Nanobody variants against a Streptomyces STAS domain protein

Target, a STAS domain-containing protein from Streptomyces (possibly one domain of it): MITVDVQHCSRSILLSVSGELDGAADETLRQALDGVTACERDILVDLHGVAVMDSHGLLHLLDLHRRAKCLGLGLRVLVTG

Starting binder, a 122-residue nanobody (VHH): QVQLVESGGGLVQAGGSLRLSCAASGSSFRILFMGWYRQAPGKQRELVAVITSRGKPIYADSVEGRSTISSDNAKNTVYLQLSSLKPEDTAVYYCNAFVNNLSRGLYTDLYWGQGTQVTVSS

Here is the predicted structure of the unmutated complex.
Amino acid sequence: MITVDVQHCSRSILLSVSGELDGAADETLRQALDGVTACERDILVDLHGVAVMDSHGLLHLLDLHRRAKCLGLGLRVLVTG
Amino acid sequence: QVQLVESGGGLVQAGGSLRLSCAASGSSFRILFMGWYRQAPGKQRELVAVITSRGKPIYADSVEGRSTISSDNAKNTVYLQLSSLKPEDTAVYYCNAFVNNLSRGLYTDLYWGQGTQVTVSS
Repeated sequence: MITVDVQHCSRSILLSVSGELDGAADETLRQALDGVTACERDILVDLHGVAVMDSHGLLHLLDLHRRAKCLGLGLRVLVTG
Repeated sequence: QVQLVESGGGLVQAGGSLRLSCAASGSSFRILFMGWYRQAPGKQRELVAVITSRGKPIYADSVEGRSTISSDNAKNTVYLQLSSLKPEDTAVYYCNAFVNNLSRGLYTDLYWGQGTQVTVSS
């Protein structure tokens, strides 16, 4: 099960991802990008809570980078330990 | 800027093994993930394996069991051990790295190497 918490901060959107980052994450990540306003310049993705990641989840992160770039957004991925 | 240099490709007979290496160089970066992809003639580039900065490997379903990814974090180098090679493993193998740029607000960027040819003869 994946949980993505979305917070809007000033000029950034924060996605806090928890649980299993797998193929099911695609829709949640796409919806987060649909919510980006004209004022937001960066997407921050916090993977601290991810316990399990598989190849499908990894491919969604790469796709997120591509989509953020197409939207002119800076991407910052935060990976603890 | 980060530069990725692959090595270790070449011609090998079916059933053989190869070890590919990819070294990242540059200034002011922190590696998040490094990985290997391959592209055979007439096919799309496909994931082979990725390793996290903590050493956790992630493998594509199609190659599980015949490849092993590892890293030497002190050298910013990732290795792909290919075993039991078959002619269908013939491809250009590409390294990539997902990194934080330490001098640019920790923005995350994706870099690709130029690729190394692996040819498996029957």

Residues are numbered sequentially along each chain, not by an antibody scheme. The site covers a helical face of the target, including S55, L58, L59, L61, L62 and H65, together with strand residues D42 and G74 to V77 and the neighboring loops.

In the starting binder, L32 of CDR1 rests on target V77 and V79, and F33 on target M53 and L61. Framework residues Y37 and L47 and CDR2 residues V50 and I58 cover the helix and the loop leading into it, while binder R54 hydrogen-bonds to the backbone of target G81. In CDR3, F98 sits between helix and strand, and N100, G105, Y107 and T108 form hydrogen bonds along the target's strands.

All structures and outcomes here are computed rather than measured, with binding changes reflecting how a prediction model rates each interface. Each variant is built on the baseline, the best design up to that point, and compared with it.

The first variant makes two changes in CDR3, F98→L and G105→N, and the calculation favors it. F98 lay against target L62, H65 and V77. The smaller leucine keeps L62 and H65 but lets go of V77, and binder T108 now packs against H65 too. N105 makes the same backbone hydrogen bond to target R76 that glycine did. Leucine may fit the space beside the helix more easily, or asparagine may steady the loop, but their effects cannot be separated. Both enter the baseline.

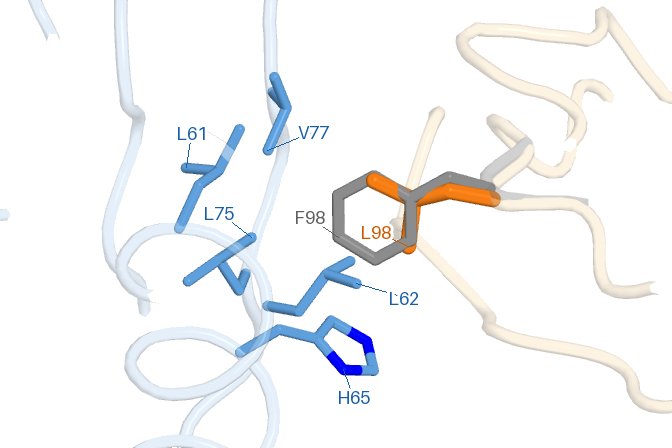
F98→L with target L61, L62, H65, L75 and V77, showing the old side chain in gray, the new one in orange and target residues in blue. The close-ups each come from a single predicted structure, whose polar contacts are dashed; the text counts only contacts that most of the models share.

Next come L106→M and L110→Y, both in CDR3. This pair is strongly disfavored, and the model can no longer place the binder with confidence. L106 only grazed target R76, and L110 only grazed H65, so the old contacts do little to explain the result. The baseline stays.

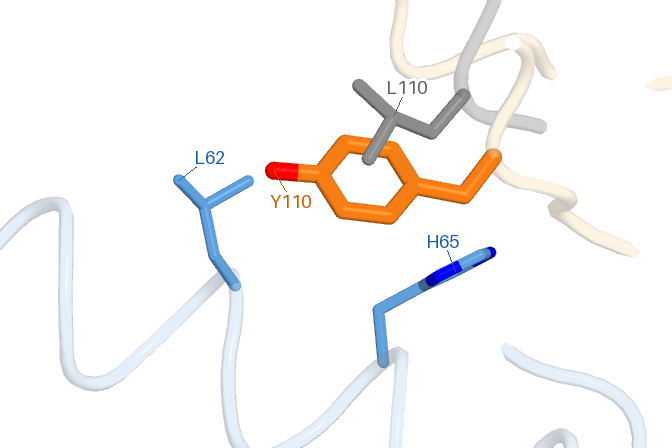
L110→Y with target L62 and H65.

Y59→F in CDR2 together with N105→I in CDR3 is also heavily disfavored by the calculation, leaving no reliable pose. Y59 had just a glancing contact with target S55, and N105 bonded to target R76 through its backbone. Isoleucine branches close to the main chain and could restrict a loop shape that glycine and asparagine allow, although the loss of the tyrosine hydroxyl may matter too. Neither change is kept.

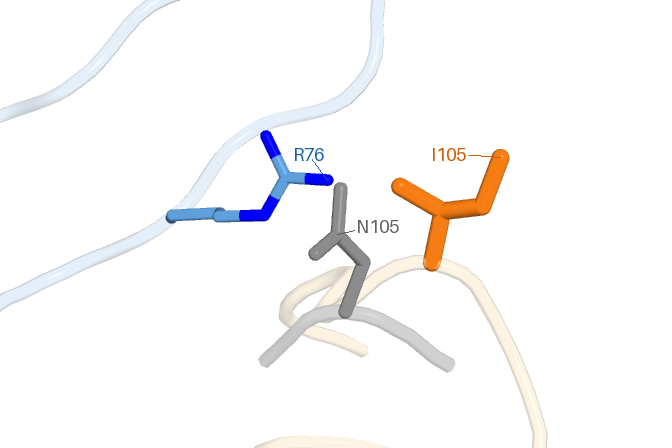
N105→I with target R76.

The following variant combines I58→F in CDR2 with N105→W. The calculation strongly disfavors it. In the baseline, I58 fits against target M53, D54 and S55, where the loop meets the helix, and N105 has its backbone bond to R76. With the two aromatic rings, the arrangement of the complex becomes uncertain. Crowding at either position is plausible, and the pair is dropped.

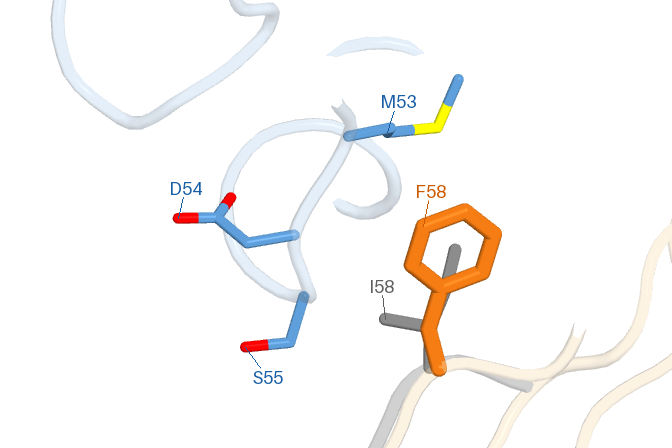
I58→F with target M53, D54 and S55.

D109→L and L110→Y change adjacent residues near the end of CDR3. The result is strongly disfavored, again without a trustworthy pose. Both original residues only brushed target H65. Removing an aspartate near target K69 could cost some electrostatic attraction. Tyrosine at 110 is also common to this variant and an earlier disfavored one, which makes it suspect, though it is never tested alone. The baseline is unchanged.

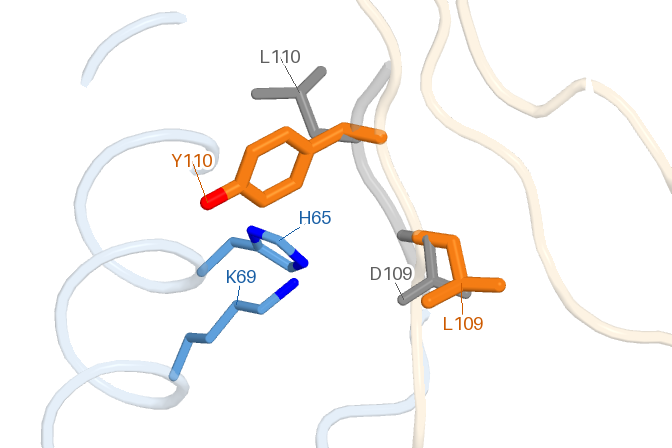
L110→Y and D109→L laid onto the earlier design's pose, with target H65 and K69.

With I58→P and L106→Y, the calculation disfavors the design by a wide margin. A pose remains, but proline makes no lasting contact where isoleucine covered target M53, D54 and S55. Y106 reaches target L78, and binder L110 settles against H65. Meanwhile binder L32 leaves target V79, F33 leaves M53, and Y107 leaves G74. Proline has less reach and lacks a backbone NH, so it may loosen the CDR2 side of the interface, but the tyrosine could share responsibility. Both are discarded.

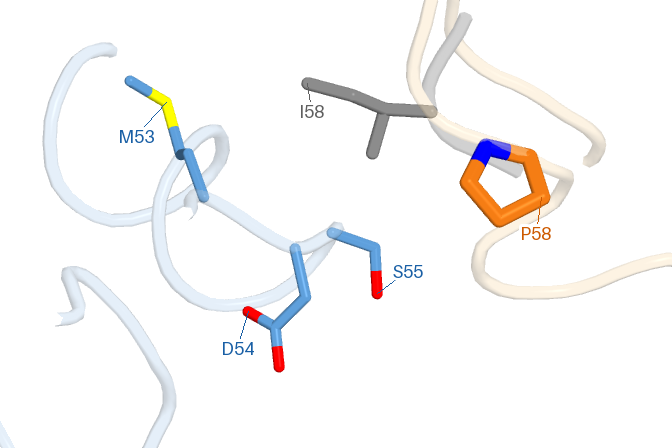
I58→P with target M53, D54 and S55.

L110→E, made alone, is favored by the calculation. Where leucine only skimmed target H65, glutamate lies against it and forms a salt bridge with target R66. Binder T108 trades its packing and backbone hydrogen bond with H65 for a side-chain hydrogen bond, and N100 loses its bond to the backbone of target V77. The likely benefit is charge pairing, since this end of the helix carries R66 and K69 and an acidic side chain complements it as leucine cannot. E110 joins the baseline.

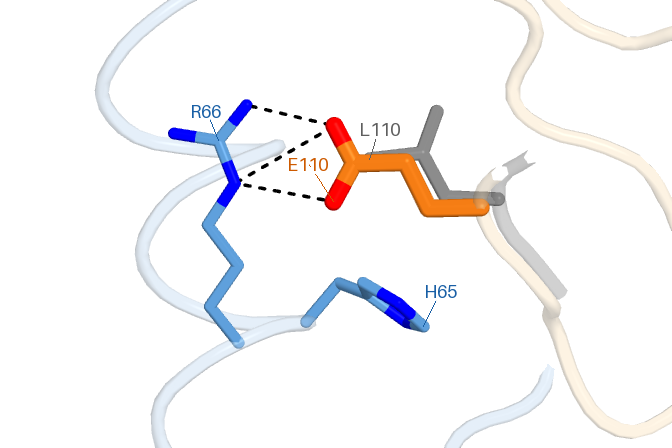
L110→E with target H65 and R66.

L106→V leaves the calculated outcome about level. In the current baseline L106 packs against target R76, and valine keeps that contact while adding a backbone hydrogen bond to it. Binder N100 regains its bond to target V77, but Y107 comes off R76, and T108 returns to its earlier contacts with H65 and loses a bond to the L75 backbone. These exchanges seem to cancel, and L106 is retained.

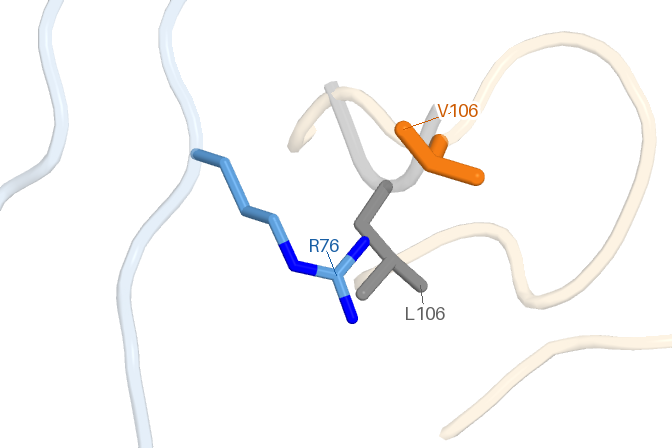
L106→V with target R76.

The calculation neither favors nor disfavors N105→Q. N105 by now only grazes target D42 and R76. Glutamine restores the backbone hydrogen bond to R76, while binder L106 loses its packing on that arginine. Because the bond comes from the main chain, lengthening the amide side chain apparently adds little. N105 stays.

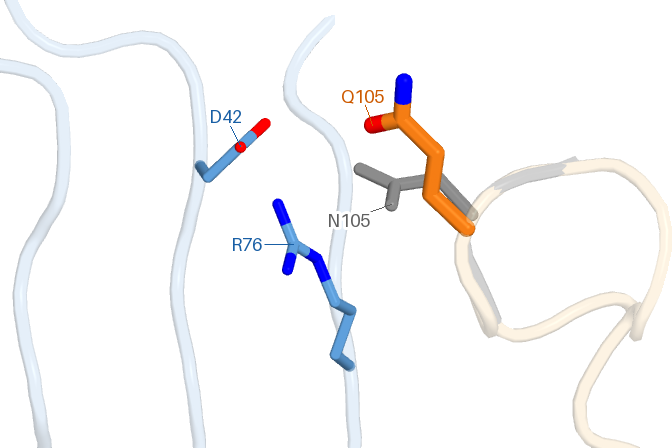
N105→Q with target D42 and R76.

N105→R paired with L106→I is disfavored. The arginine only skims target D42, with no salt bridge, and isoleucine has a weaker hold on target R76 than leucine had. Binder Y107 stops packing on both D42 and R76, and T108 loses its side-chain bond to H65. Hydrogen bonds gained from N100 and T108 to the target V77 backbone, and from the T108 backbone to H65, do not appear to compensate. A positive charge close to R76 may unsettle the loop, though either change could be responsible. The pair is set aside.

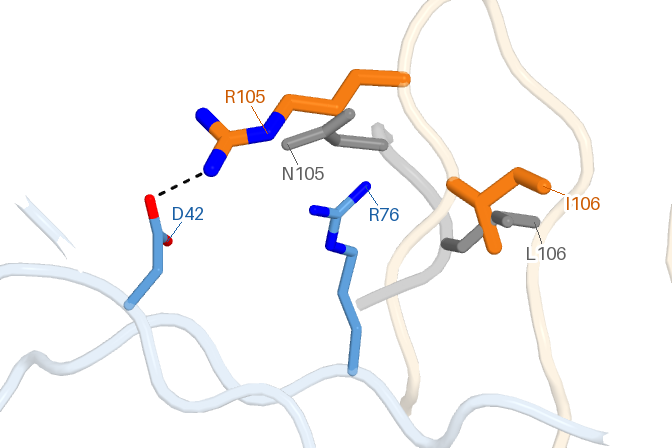
L106→I and N105→R with target D42 and R76.

In CDR1, the single change F33→V is disfavored by the calculation. The phenyl ring spans target M53, L58 and L61, whereas valine reaches only L58. Binder L47 shifts from target L59 to L58, and E110 slips off H65. Valine is probably too short to cover this hydrophobic patch, so F33 remains.

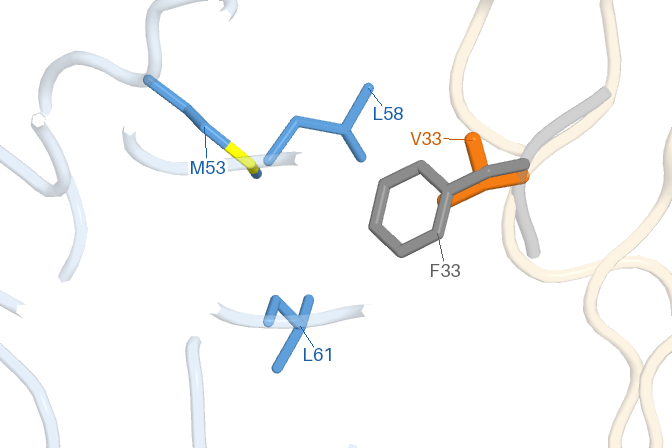
F33→V with target M53, L58 and L61.

D109→N and E110→L together are strongly disfavored, and no dependable pose emerges. D109 only brushed target H65, but E110 packed on it and paired with R66. The variant removes both negative charges facing the basic end of the helix. An earlier baseline held its pose with leucine at 110, which suggests that losing D109 adds to the damage. Both acidic residues are kept.

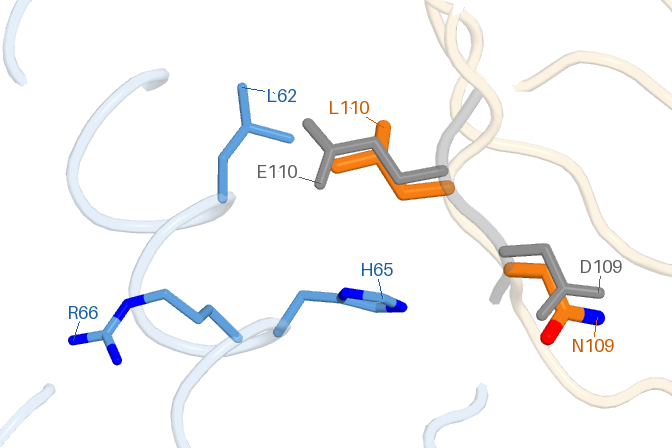
E110→L and D109→N with target L62, H65 and R66.

Binder V50→H, in CDR2, makes little difference to the calculation. Histidine rests on target L58 just as valine did, and binder Y37 picks up a hydrogen bond to target R66. The position appears to have room for a larger, more polar side chain without profiting from it. Valine stays in the baseline.

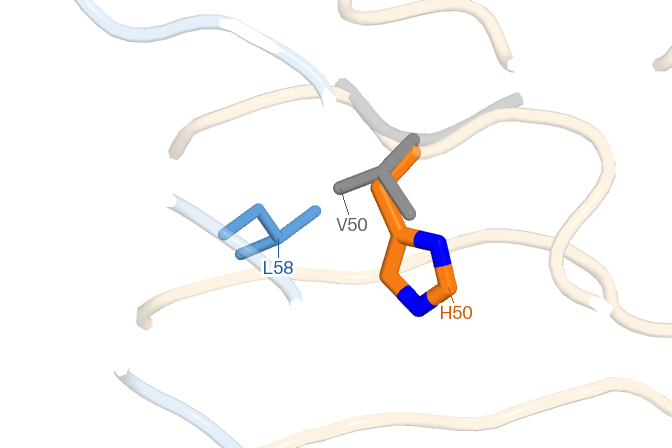
Binder V50→H with target L58.

K56→R in CDR2 comes with N100→A in CDR3, and this variant is favored. K56 had no persistent contact with the target. Arginine hydrogen-bonds to the backbone of target V50 and lies against M53, a role that suits its long chain and broad guanidinium group. N100 was only grazing target V77, and alanine makes no stable contact. Binder F33 gives up M53, T108 its packing on V77, and E110 its packing on H65. The new hold on the target loop is a plausible source of the gain, but R56 is not tested apart from A100. Both are carried forward.

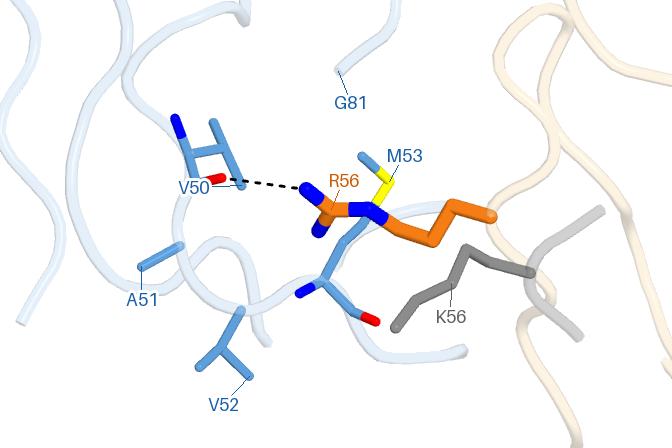
K56→R with target V50, A51, V52, M53 and G81.

The calculation sharply disfavors F33→L combined with Y107→W. F33 now covers target L58, L61 and T80, while leucine touches L58 and L62. Tryptophan preserves the packing of Y107 on target D42, G74 and R76 but loses the hydrogen bond to D42, presumably for want of the hydroxyl. Binder L32 and S53 also lose their contacts with target T80, and Y37 leaves L59. The result agrees with the earlier cost of shrinking F33, though both changes may contribute. Neither is adopted.

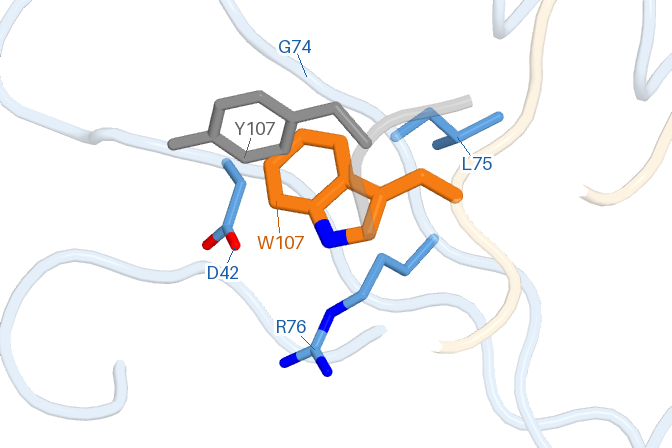
Y107→W with target D42, G74, L75 and R76.

R56→S with E110→R is heavily disfavored, and the binder's placement becomes uncertain. Serine is likely too short to reproduce the contacts of R56 with target V50 and M53. At 110, the salt-bridge partner of target R66 is replaced by a like charge, which would be expected to repel it. The baseline holds.

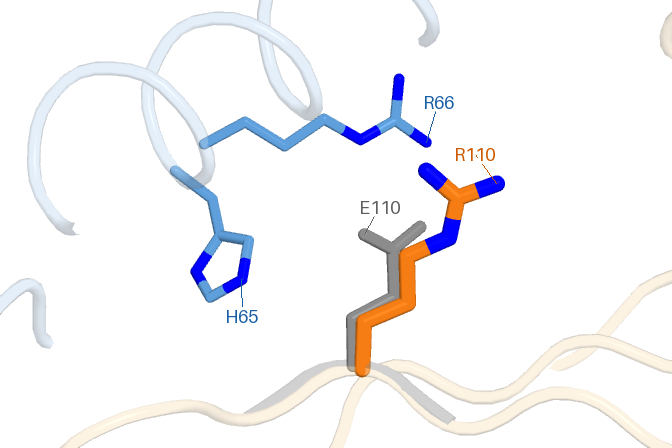
E110→R laid onto the earlier design's pose, with target H65 and R66.

E110→H, on its own, is strongly disfavored by the calculation and yields no convincing pose. Histidine is mostly neutral and cannot replace the carboxylate in the salt bridge with target R66. Since leucine once allowed a pose here, the ring may also fit poorly, as might that of tyrosine. E110 is retained.

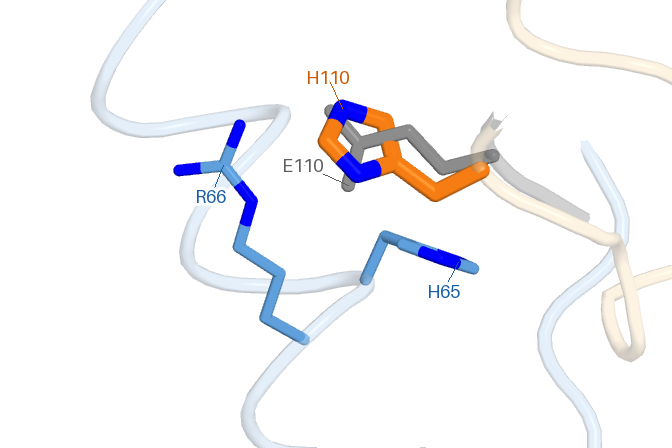
E110→H laid onto the earlier design's pose, with target H65 and R66.

The best design overall carries K56→R, F98→L, N100→A, G105→N and L110→E. The calculation strongly favors it over the starting binder and models its interface with confidence.

Final binder: QVQLVESGGGLVQAGGSLRLSCAASGSSFRILFMGWYRQAPGKQRELVAVITSRGRPIYADSVEGRSTISSDNAKNTVYLQLSSLKPEDTAVYYCNALVANLSRNLYTDEYWGQGTQVTVSS

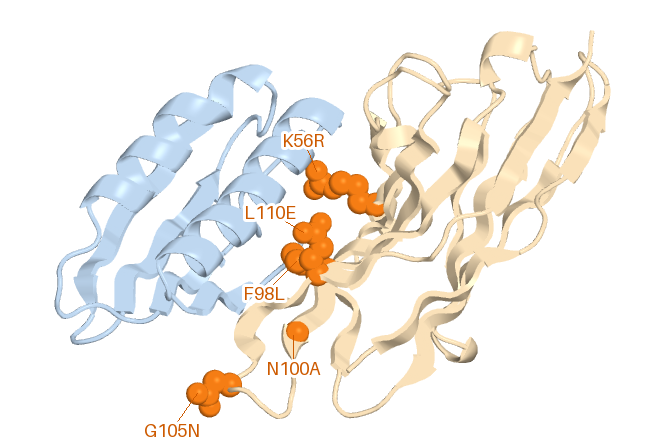
The whole final complex, with the target in pale blue, the binder in pale orange and side chains that differ from the start as orange spheres.

For this target, the predictions favor a hydrophobic center with polar contacts around it. Binder F33 provides a broad ring over target L58 and L61, and L98 covers L62 and H65. Binder L32 rests on V77 and T80, Y37 and L47 on L59, and V50 on L58, while I58 fits the start of the helix. Along the target strands, the preferred design uses the backbone of N105 and T108 for hydrogen bonds, with Y107 both packing and bonding to D42. On the CDR2 side, R56 reaches the target V50 backbone and M53, and S53 bonds to T80.

The clearest predicted preference is for negative charge at the basic end of the helix, where binder E110 pairs with target R66 and, in the final model, D109 pairs with K69. Histidine at 50, glutamine at 105 and valine at 106 are each tolerated without a computed gain. The predictions argue against giving up the acid at 110 or shrinking F33. With less certainty, since these changes come only in pairs, they also argue against neutralizing D109, shortening R56, replacing Y107, placing proline or phenylalanine at 58, or putting isoleucine, tryptophan or arginine at 105.